# Shaping a minibinder against the phosphohistidine phosphatase SixA

The target is SixA from Enterobacterales: MQVFIMRHGEAALEAASDSIRPLTTRGHDESVCMASWLQTQSCKIEKVLVSPYLRAQQTLAAVREGLALPENVEVMPELTPGGDPAMVGCYLEALAKTGVGSVLVISHLPLVGYLVSELCPEEAPPMFATSAIAGVSFDISTERGVFDWQVGPAQVLAKV

The starting binder has 93 residues: GKREKRLERFLNYIEYFFKAEGFSESEYERFKRLFGEIFLDDEKKGHDFEFLYDFLPYAYQAGFKNFSDAQLEDLFLEKRKEEFRSSRFYKEA

Backbone model:
């Protein structure tokens, strides 16, 4: 199973509460750019898991502008910044066992980094820029992932 | 409590970052103390503690080991103002 782990785009610093901090224009545009880059990698996303936080929801909407995504979207409270990466890892393993071939996960720091380590036990949690995506190949037979790549807007925009 | 658990997760993740960037043991112990205080203050103000991860590369490039704790706090406030000025809320005002 292919797992694409994405940190939400750049968000405004001020809002009525943290969970409703919206994307900036830059955060939206960079997320669309990352989605267009994923499209060139011949990705087919079969399932989306997304944090309930507004900036994650808006990142999903931006990604839909540049990449075809399924209507089957699951909002997971475990994908919030304080969520448990072990719970998310177990759920991804369960999805792999049901025959899901690819999943896009949209979440926050530190969870996105801990999730890479949860799936890939020999990897330290990598740092994520906003809108950055990590690619993980999860092997159902070994119950282990391989951390294949990580790309952010700086790398994608530099590849004119 | 719940805040101490989130603080622990934050500081443990910062340790991974510091080891990857080649900080000494004493440097990351100082960072853990300083950012623990900033984390707790930001949480009281309803700010996103996630912003502190974006501050760390800036503090490192500014030569944080040569700065006082007060100078690092001032750099953090400047970074936050910069992020606010780049937001669509600021541009629309």
């Amino acid at each position: 199973m292919q797992v694409f782990i994405m940190r939400h785009g750049e968000a405004a610093l001020e809002a009525a509460s943290d969970s409703i901090r919206p994307l900036t224009t830059r955060g939206h545009d960079e997320s669309v750019c990352m989605a267009s880059w994923l499209q060139t990698q011949s990705c087919k996303i079969e399932k989306v898991l997304v944090s309930p936080y507004l900036r994650a929801q808006q990142t999903l909407a931006a990604v839909r502008e540049g990449l075809a995504l399924p209507e089957n979207v699951e909002v997971m409270p475990e994908l919030t910044p304080g969520g448990d990466p072990a719970m998310v890892g177990c759920y991804l393993e369960a999805l792999a066992k049901t025959g899901v071939g690819s999943v896009l996960v949209i979440s926050h720091l530190p969870l996105v980094g801990y999730l890479v380590s949860e799936l890939c036990p020999e990897e330290a949690p990598p740092m994520f820029a906003t809108s950055a995506i990590a690619g993980v190949s999860f092997d159902i037979s070994t119950e282990r992932g391989v951390f294949d790549w990580q790309v952010g807007p700086a790398q994608v925009l530099a590849k004119v | 409590g719940k805040r101490e658990k989130r603080l622990e997760r934050f500081l443990n993740y910062i340790e991974y970052f510091f080891k990857a960037e080649g900080f000494s043991e004493s440097e990351y112990e100082r960072f853990k103390r300083l950012f623990g205080e900033i984390f707790l203050d930001d949480e009281k103000k309803g700010h996103d503690f996630e912003f502190l991860y974006d501050f760390l590369p800036y503090a490192y490039q500014a030569g944080f080991k040569n700065f006082s704790d007060a100078q690092l706090e001032d750099l953090f406030l400047e970074k936050r103002k910069e992020e606010f000025r780049s937001s669509r809320f600021y541009k629309e005002a």

The site on the target includes a basic pocket (Arg7, His8, Arg21, Arg55), a largely nonpolar patch (Leu109, Pro110, Tyr114, Pro125, Met127) and a loop bearing Glu10, Leu13 and Glu14. Binder helix 3 faces the pocket, helix 1 the patch and helix 4 the loop.

The structures and binding effects described here, however plausible, are computed rather than measured. Each design is built on and compared with the reference, the best design so far, which is initially the starting binder. Residues are the binder's unless assigned to the target.

## The basic pocket and its surroundings

Design 1 has tyrosine in place of both Glu50 and Asp54. Both acids form salt bridges with target Arg7, and Glu50 also engages target Arg55 and His8. When these changes enter the reference, predicted binding weakens. No reliable pose emerges, but bulky neutral rings probably suit a positive pocket poorly.

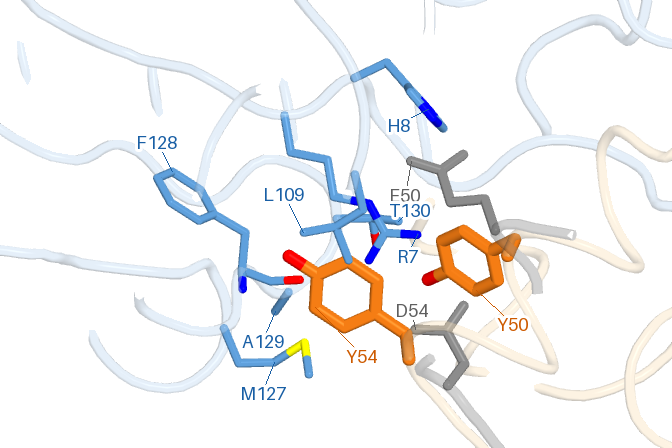
Tyrosine in place of Glu50 and Asp54, overlaid on the earlier pose near target Arg7 and His8, with old side chains gray, new ones orange and target residues blue. The close-ups each come from a single predicted structure, whose polar contacts are dashed; the text counts only contacts that most of the models share.

Design 2 has glutamine in place of Asn12, which grazes target Tyr114, and serine in place of Asp48, which pairs with target Arg21 near target Asp18. Predicted affinity seems about the same, so the reference stands. Gln12 hydrogen-bonds to target Tyr114 and Ser48 to target Arg21. These bonds, with less repulsion between acids, may offset the lost salt bridge.

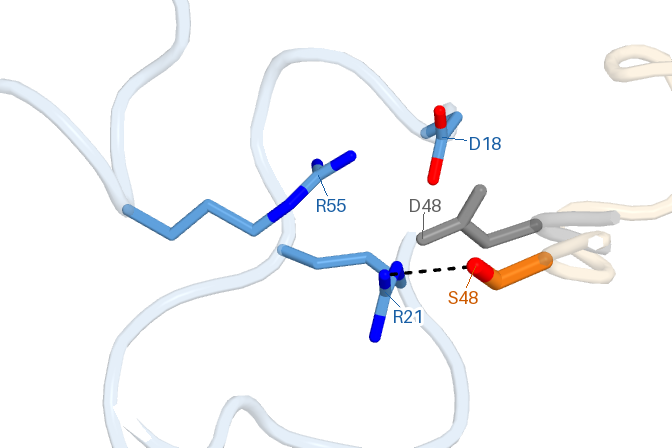
Serine in place of Asp48, with target Asp18, Arg21 and Arg55.

Design 3 has aspartate in place of the pocket-binding Glu50, and glutamate in place of Arg88, which has no steady target contact. With these installed, the binder is expected to be about equivalent, and neither is kept. Asp50 pairs with all three pocket arginines, suggesting that a shorter acid can do the same job.

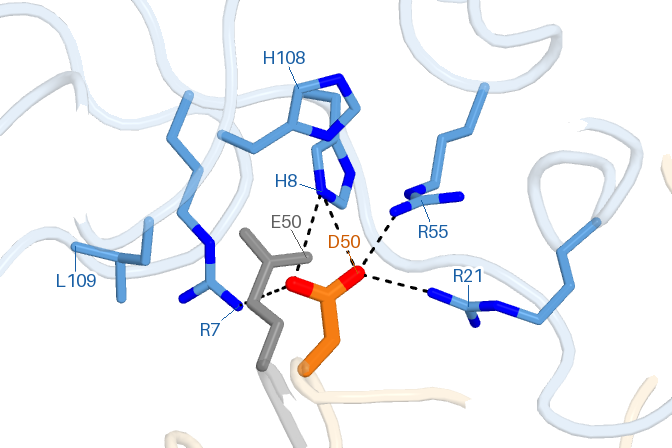
Aspartate in place of Glu50, with target Arg7, His8, Arg21 and Arg55.

Design 4 has leucine in place of Tyr16, which rests against target Ala124 and Pro125, and tyrosine in place of Glu83, which lies near the like charge of target Glu10. It is a weaker predicted binder than the reference. Its pose is uncertain, and neither change can be singled out.

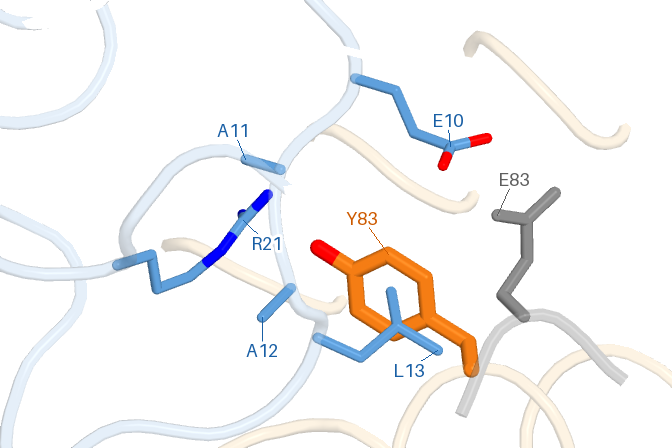
Tyrosine in place of Glu83, overlaid on the earlier pose near target Glu10 and Leu13.

Design 5 has methionine in place of Glu50 and alanine in place of Glu83, removing acids from the pocket and from beside target Glu10. Evaluated by computation, it binds more weakly than the reference and finds no convincing pose. Methionine's inability to pair with arginines is a plausible cause.

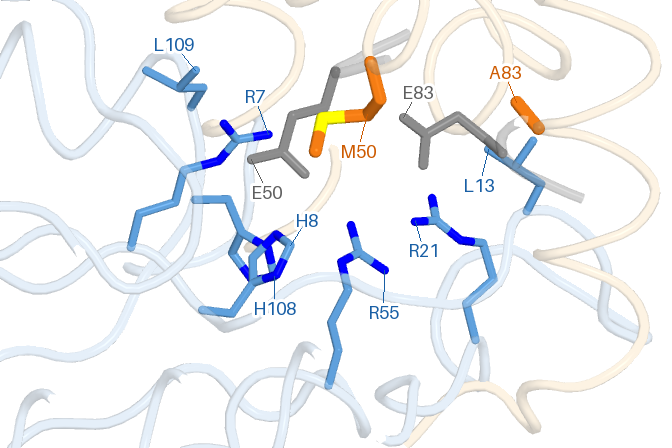
Methionine in place of Glu50 and alanine in place of Glu83, overlaid on the earlier pose near target Arg7, Leu13 and Arg55.

Design 6 has glutamine in place of Asp48 and tyrosine in place of Asp54, the partners of target Arg21 and Arg7 respectively. The changes make predicted binding weaker. The new contacts are unclear, though giving up two salt bridges is probably costly.

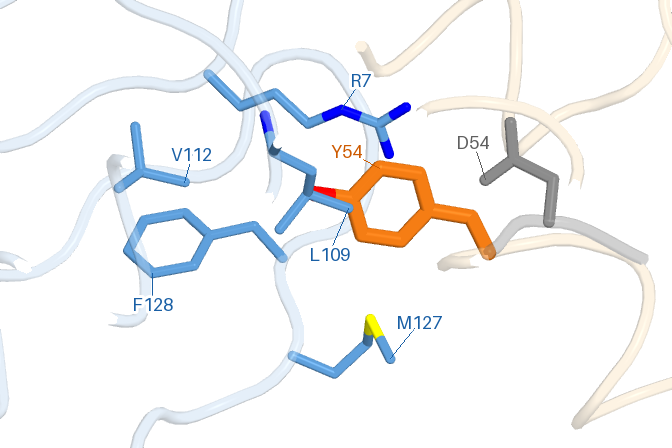
Tyrosine in place of Asp54, overlaid on the earlier pose near target Arg7, Leu109 and Met127.

## The target's Glu10 loop and nonpolar patch

Design 7 has leucine in place of Arg80, which lies against target Leu13, and tyrosine in place of Glu83, near target Glu10. When the pair is introduced, modelled binding weakens, with no dependable pose to explain why. Designs 4, 5 and 7 all neutralize position 83 without a net gain, though always alongside another change.

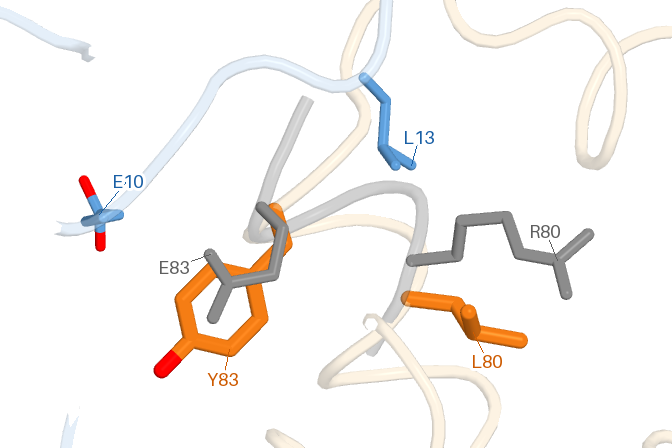
Leucine in place of Arg80 and tyrosine in place of Glu83, with target Glu10 and Leu13.

Design 8 has lysine in place of Tyr53, a helix 3 residue covering target Leu109 and Pro110. Its computed affinity appears lower than the reference's. The pose is unresolved, but a flexible, charged side chain probably covers nonpolar surface less well than a ring.

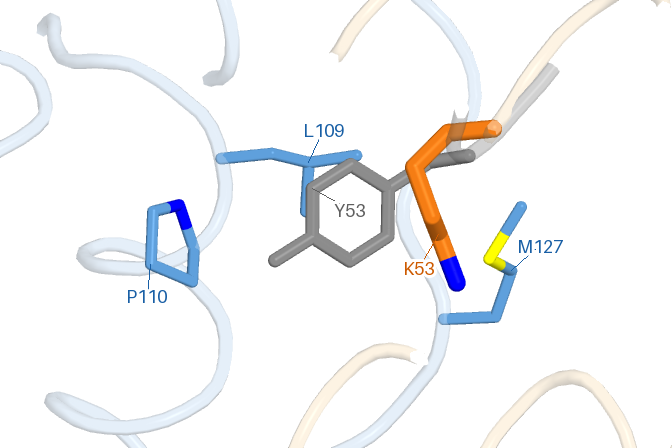
Lysine in place of Tyr53, with target Leu109, Pro110 and Met127.

Design 9 has arginine in place of both Glu83, near target Glu10, and Ser86, which makes no lasting contact. With these installed, the binder is predicted to be superior and becomes the reference. Both arginines form salt bridges with target Glu10, Arg83 hydrogen-bonds to the backbone of target Ala11, and Tyr90 settles against target Leu23 and Thr24. Turning repulsion into attraction seems to outweigh placing Arg86 near target Arg26.

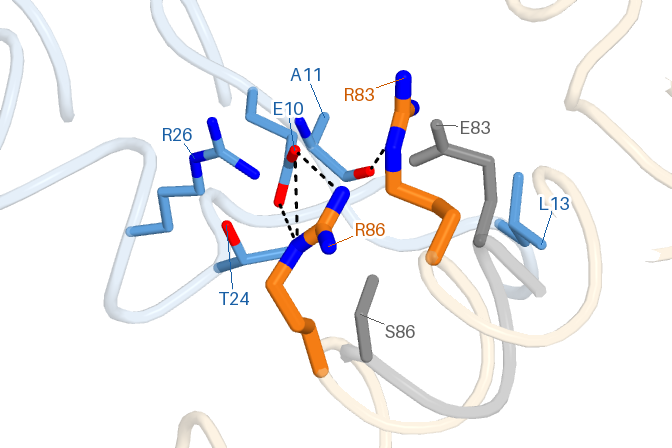
Arginine in place of Glu83 and Ser86, with target Glu10, Ala11, Leu13 and Arg26.

Design 10 has proline in place of Asp54, the partner of target Arg7, and tryptophan in place of Phe84, which initially touches target Glu14. It is a far weaker predicted binder, without a trustworthy pose. Proline removes a charge and may distort helix 3, although the larger ring could also contribute.

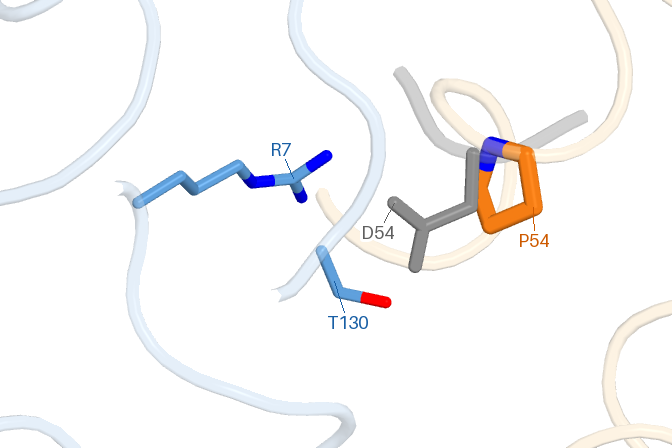
Proline in place of Asp54, overlaid on the earlier pose near target Arg7 and Thr130.

Design 11 has histidine in place of Tyr13, which spans the nonpolar patch, and phenylalanine in place of Tyr90, which lies along target Leu23 to Thr25. In the model it binds about as strongly as the reference, which is retained. His13 loses target Leu109 and Pro110 but still hydrogen-bonds to the target backbone, Phe90 adds target Pro22, and Arg9 pairs with target Asp84. Gains and losses may cancel.

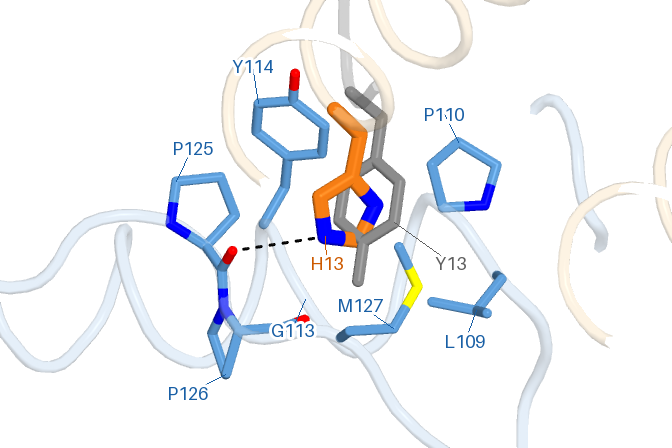
Histidine in place of Tyr13, with target Leu109, Tyr114, Pro125 and Met127.

## The pocket rim and adjoining surfaces

Design 12 has arginine in place of Asp48, the partner of target Arg21, and histidine in place of Arg80, now only brushing target Leu13. The changes make predicted binding far weaker. No clear pose results, but repulsion between Arg48 and the basic pocket is a reasonable suspect.

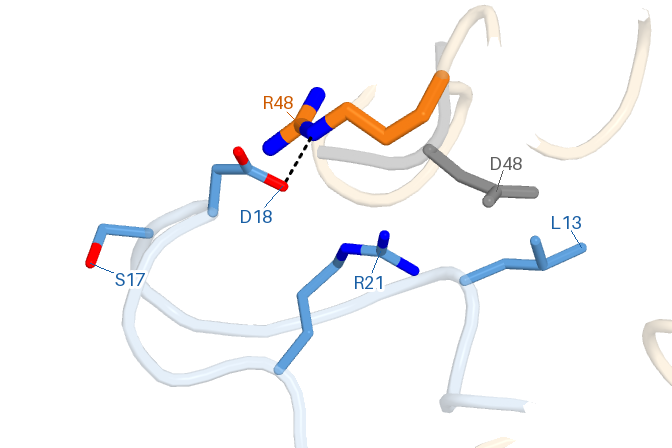
Arginine in place of Asp48, with target Leu13, Asp18 and Arg21.

Design 13 has tryptophan in place of Tyr16, now against target Tyr114 and Pro125, and aspartate in place of Glu50, now paired with target Arg21 and Arg55 near target Asp18. When both are introduced, predicted binding improves, giving a new reference. Trp16 covers target Ala124 and Pro125, while Asp50 engages all three pocket arginines and target His8. Aspartate brings no evident gain in design 3, so the broader ring may be helping, but neither change is tested alone.

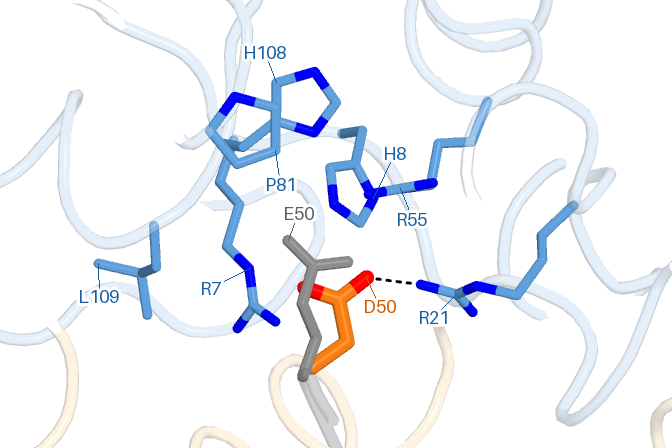
Aspartate in place of Glu50, with target Arg7, His8, Arg21 and Arg55.

Design 14 has leucine in place of Pro57, which scarcely reaches target Met127. Predicted affinity is higher, and this becomes the reference. Leu57 nestles against target Met127 and Ala129. It probably buries more nonpolar surface, and removing proline may also steady helix 3.

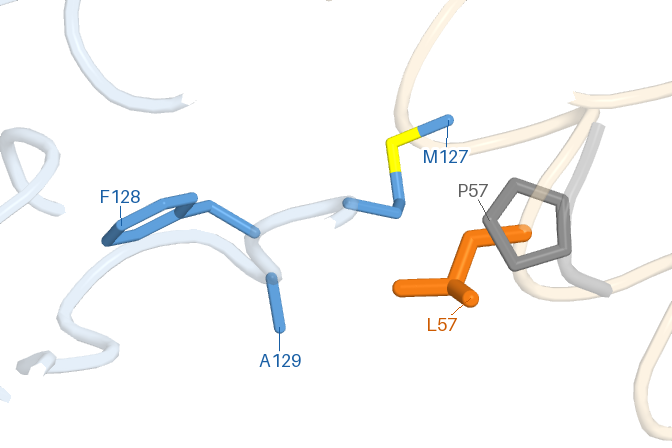
Leucine in place of Pro57, with target Met127, Phe128 and Ala129.

Design 15 has lysine in place of His47 and serine in place of Asp48. Both loop residues lie by target Asp18, and Asp48 pairs with target Arg21 and Arg55. With these installed, the binder is expected to be superior, and both are carried forward. Lys47 only skims target Glu14, while Ser48 hydrogen-bonds to target Arg21. Asp50 regains target His8 and Arg55, contacts that lapse in the reference. Less crowding of negative charge may help, although serine gives no net gain in design 2.

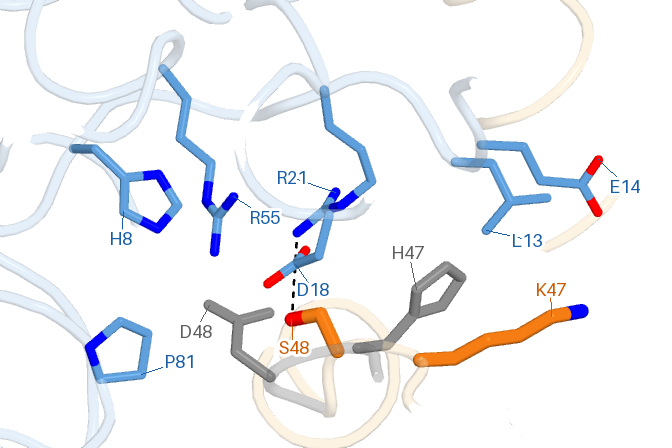
Lysine in place of His47 and serine in place of Asp48, with target Glu14, Asp18 and Arg21.

Design 16 has alanine in place of Asp50, which engages the three pocket arginines and target His8. It is a far weaker predicted binder and has no reliable pose. This single change strongly suggests that the carboxylate anchors the interface, consistent with designs 1 and 5.

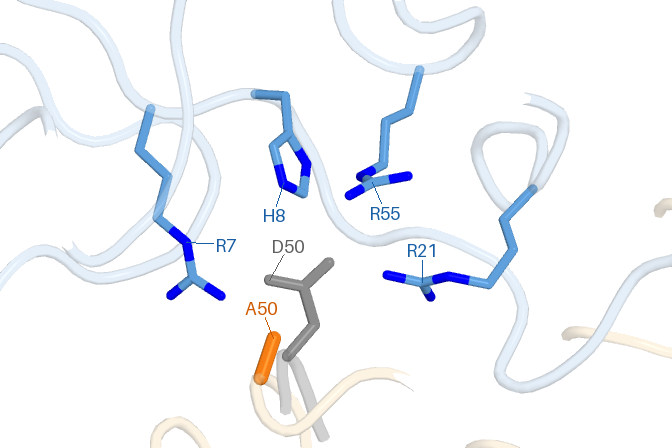
Alanine in place of Asp50, with target Arg7, His8, Arg21 and Arg55.

Design 17 has tyrosine in place of both Lys47 and Lys91, each in glancing contact with target Glu14. It is computed to bind more weakly than the reference. Neither tyrosine finds a steady partner, Ser48 loses its bond to target Arg21, and Arg9 loses bonds to the backbone of target Pro81 and Gly83. The lysines may supply useful attraction at a distance.

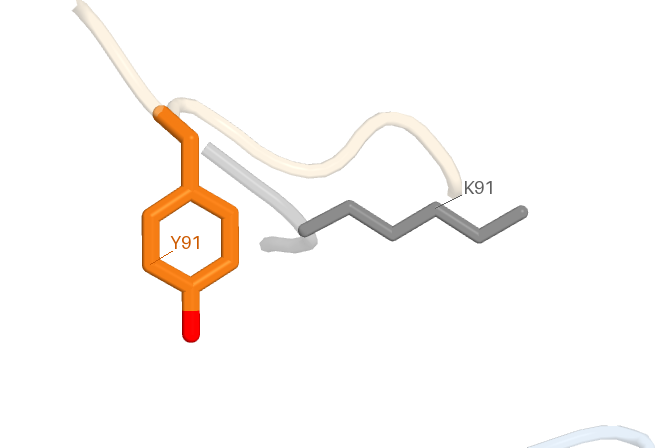
Tyrosine in place of Lys91, with the old binder overlaid on the new pose and no target residue near enough to draw.

## The whole interface

The best overall is design 15, predicted to bind far better than the start: GKREKRLERFLNYIEWFFKAEGFSESEYERFKRLFGEIFLDDEKKGKSFDFLYDFLLYAYQAGFKNFSDAQLEDLFLEKRKERFRRSRFYKEA

It differs from the start at Trp16, Lys47, Ser48, Asp50, Leu57, Arg83 and Arg86.

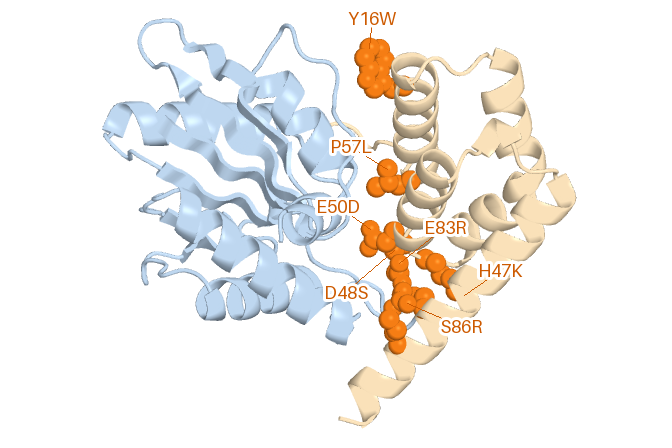
The final complex, with the target pale blue, the binder pale orange and changed side chains as orange spheres.

The predictions favor a binder that matches each region's chemistry. The basic pocket calls for an acid at position 50, probably supported by Asp54, while a small polar serine suffices at 48. The nonpolar patch favors rings at 13, 16 and 53 and leucine at 57, with Arg9 hydrogen-bonding to the target backbone nearby. Target Glu10 favors the arginine pair at 83 and 86, accompanied by an aromatic residue at 90.

The predictions argue most directly against removing the acid at 50 or putting lysine at 53. On the less certain evidence of paired changes, they also discourage arginine at 48, proline or tyrosine at 54, and tyrosine at 47, 83 or 91.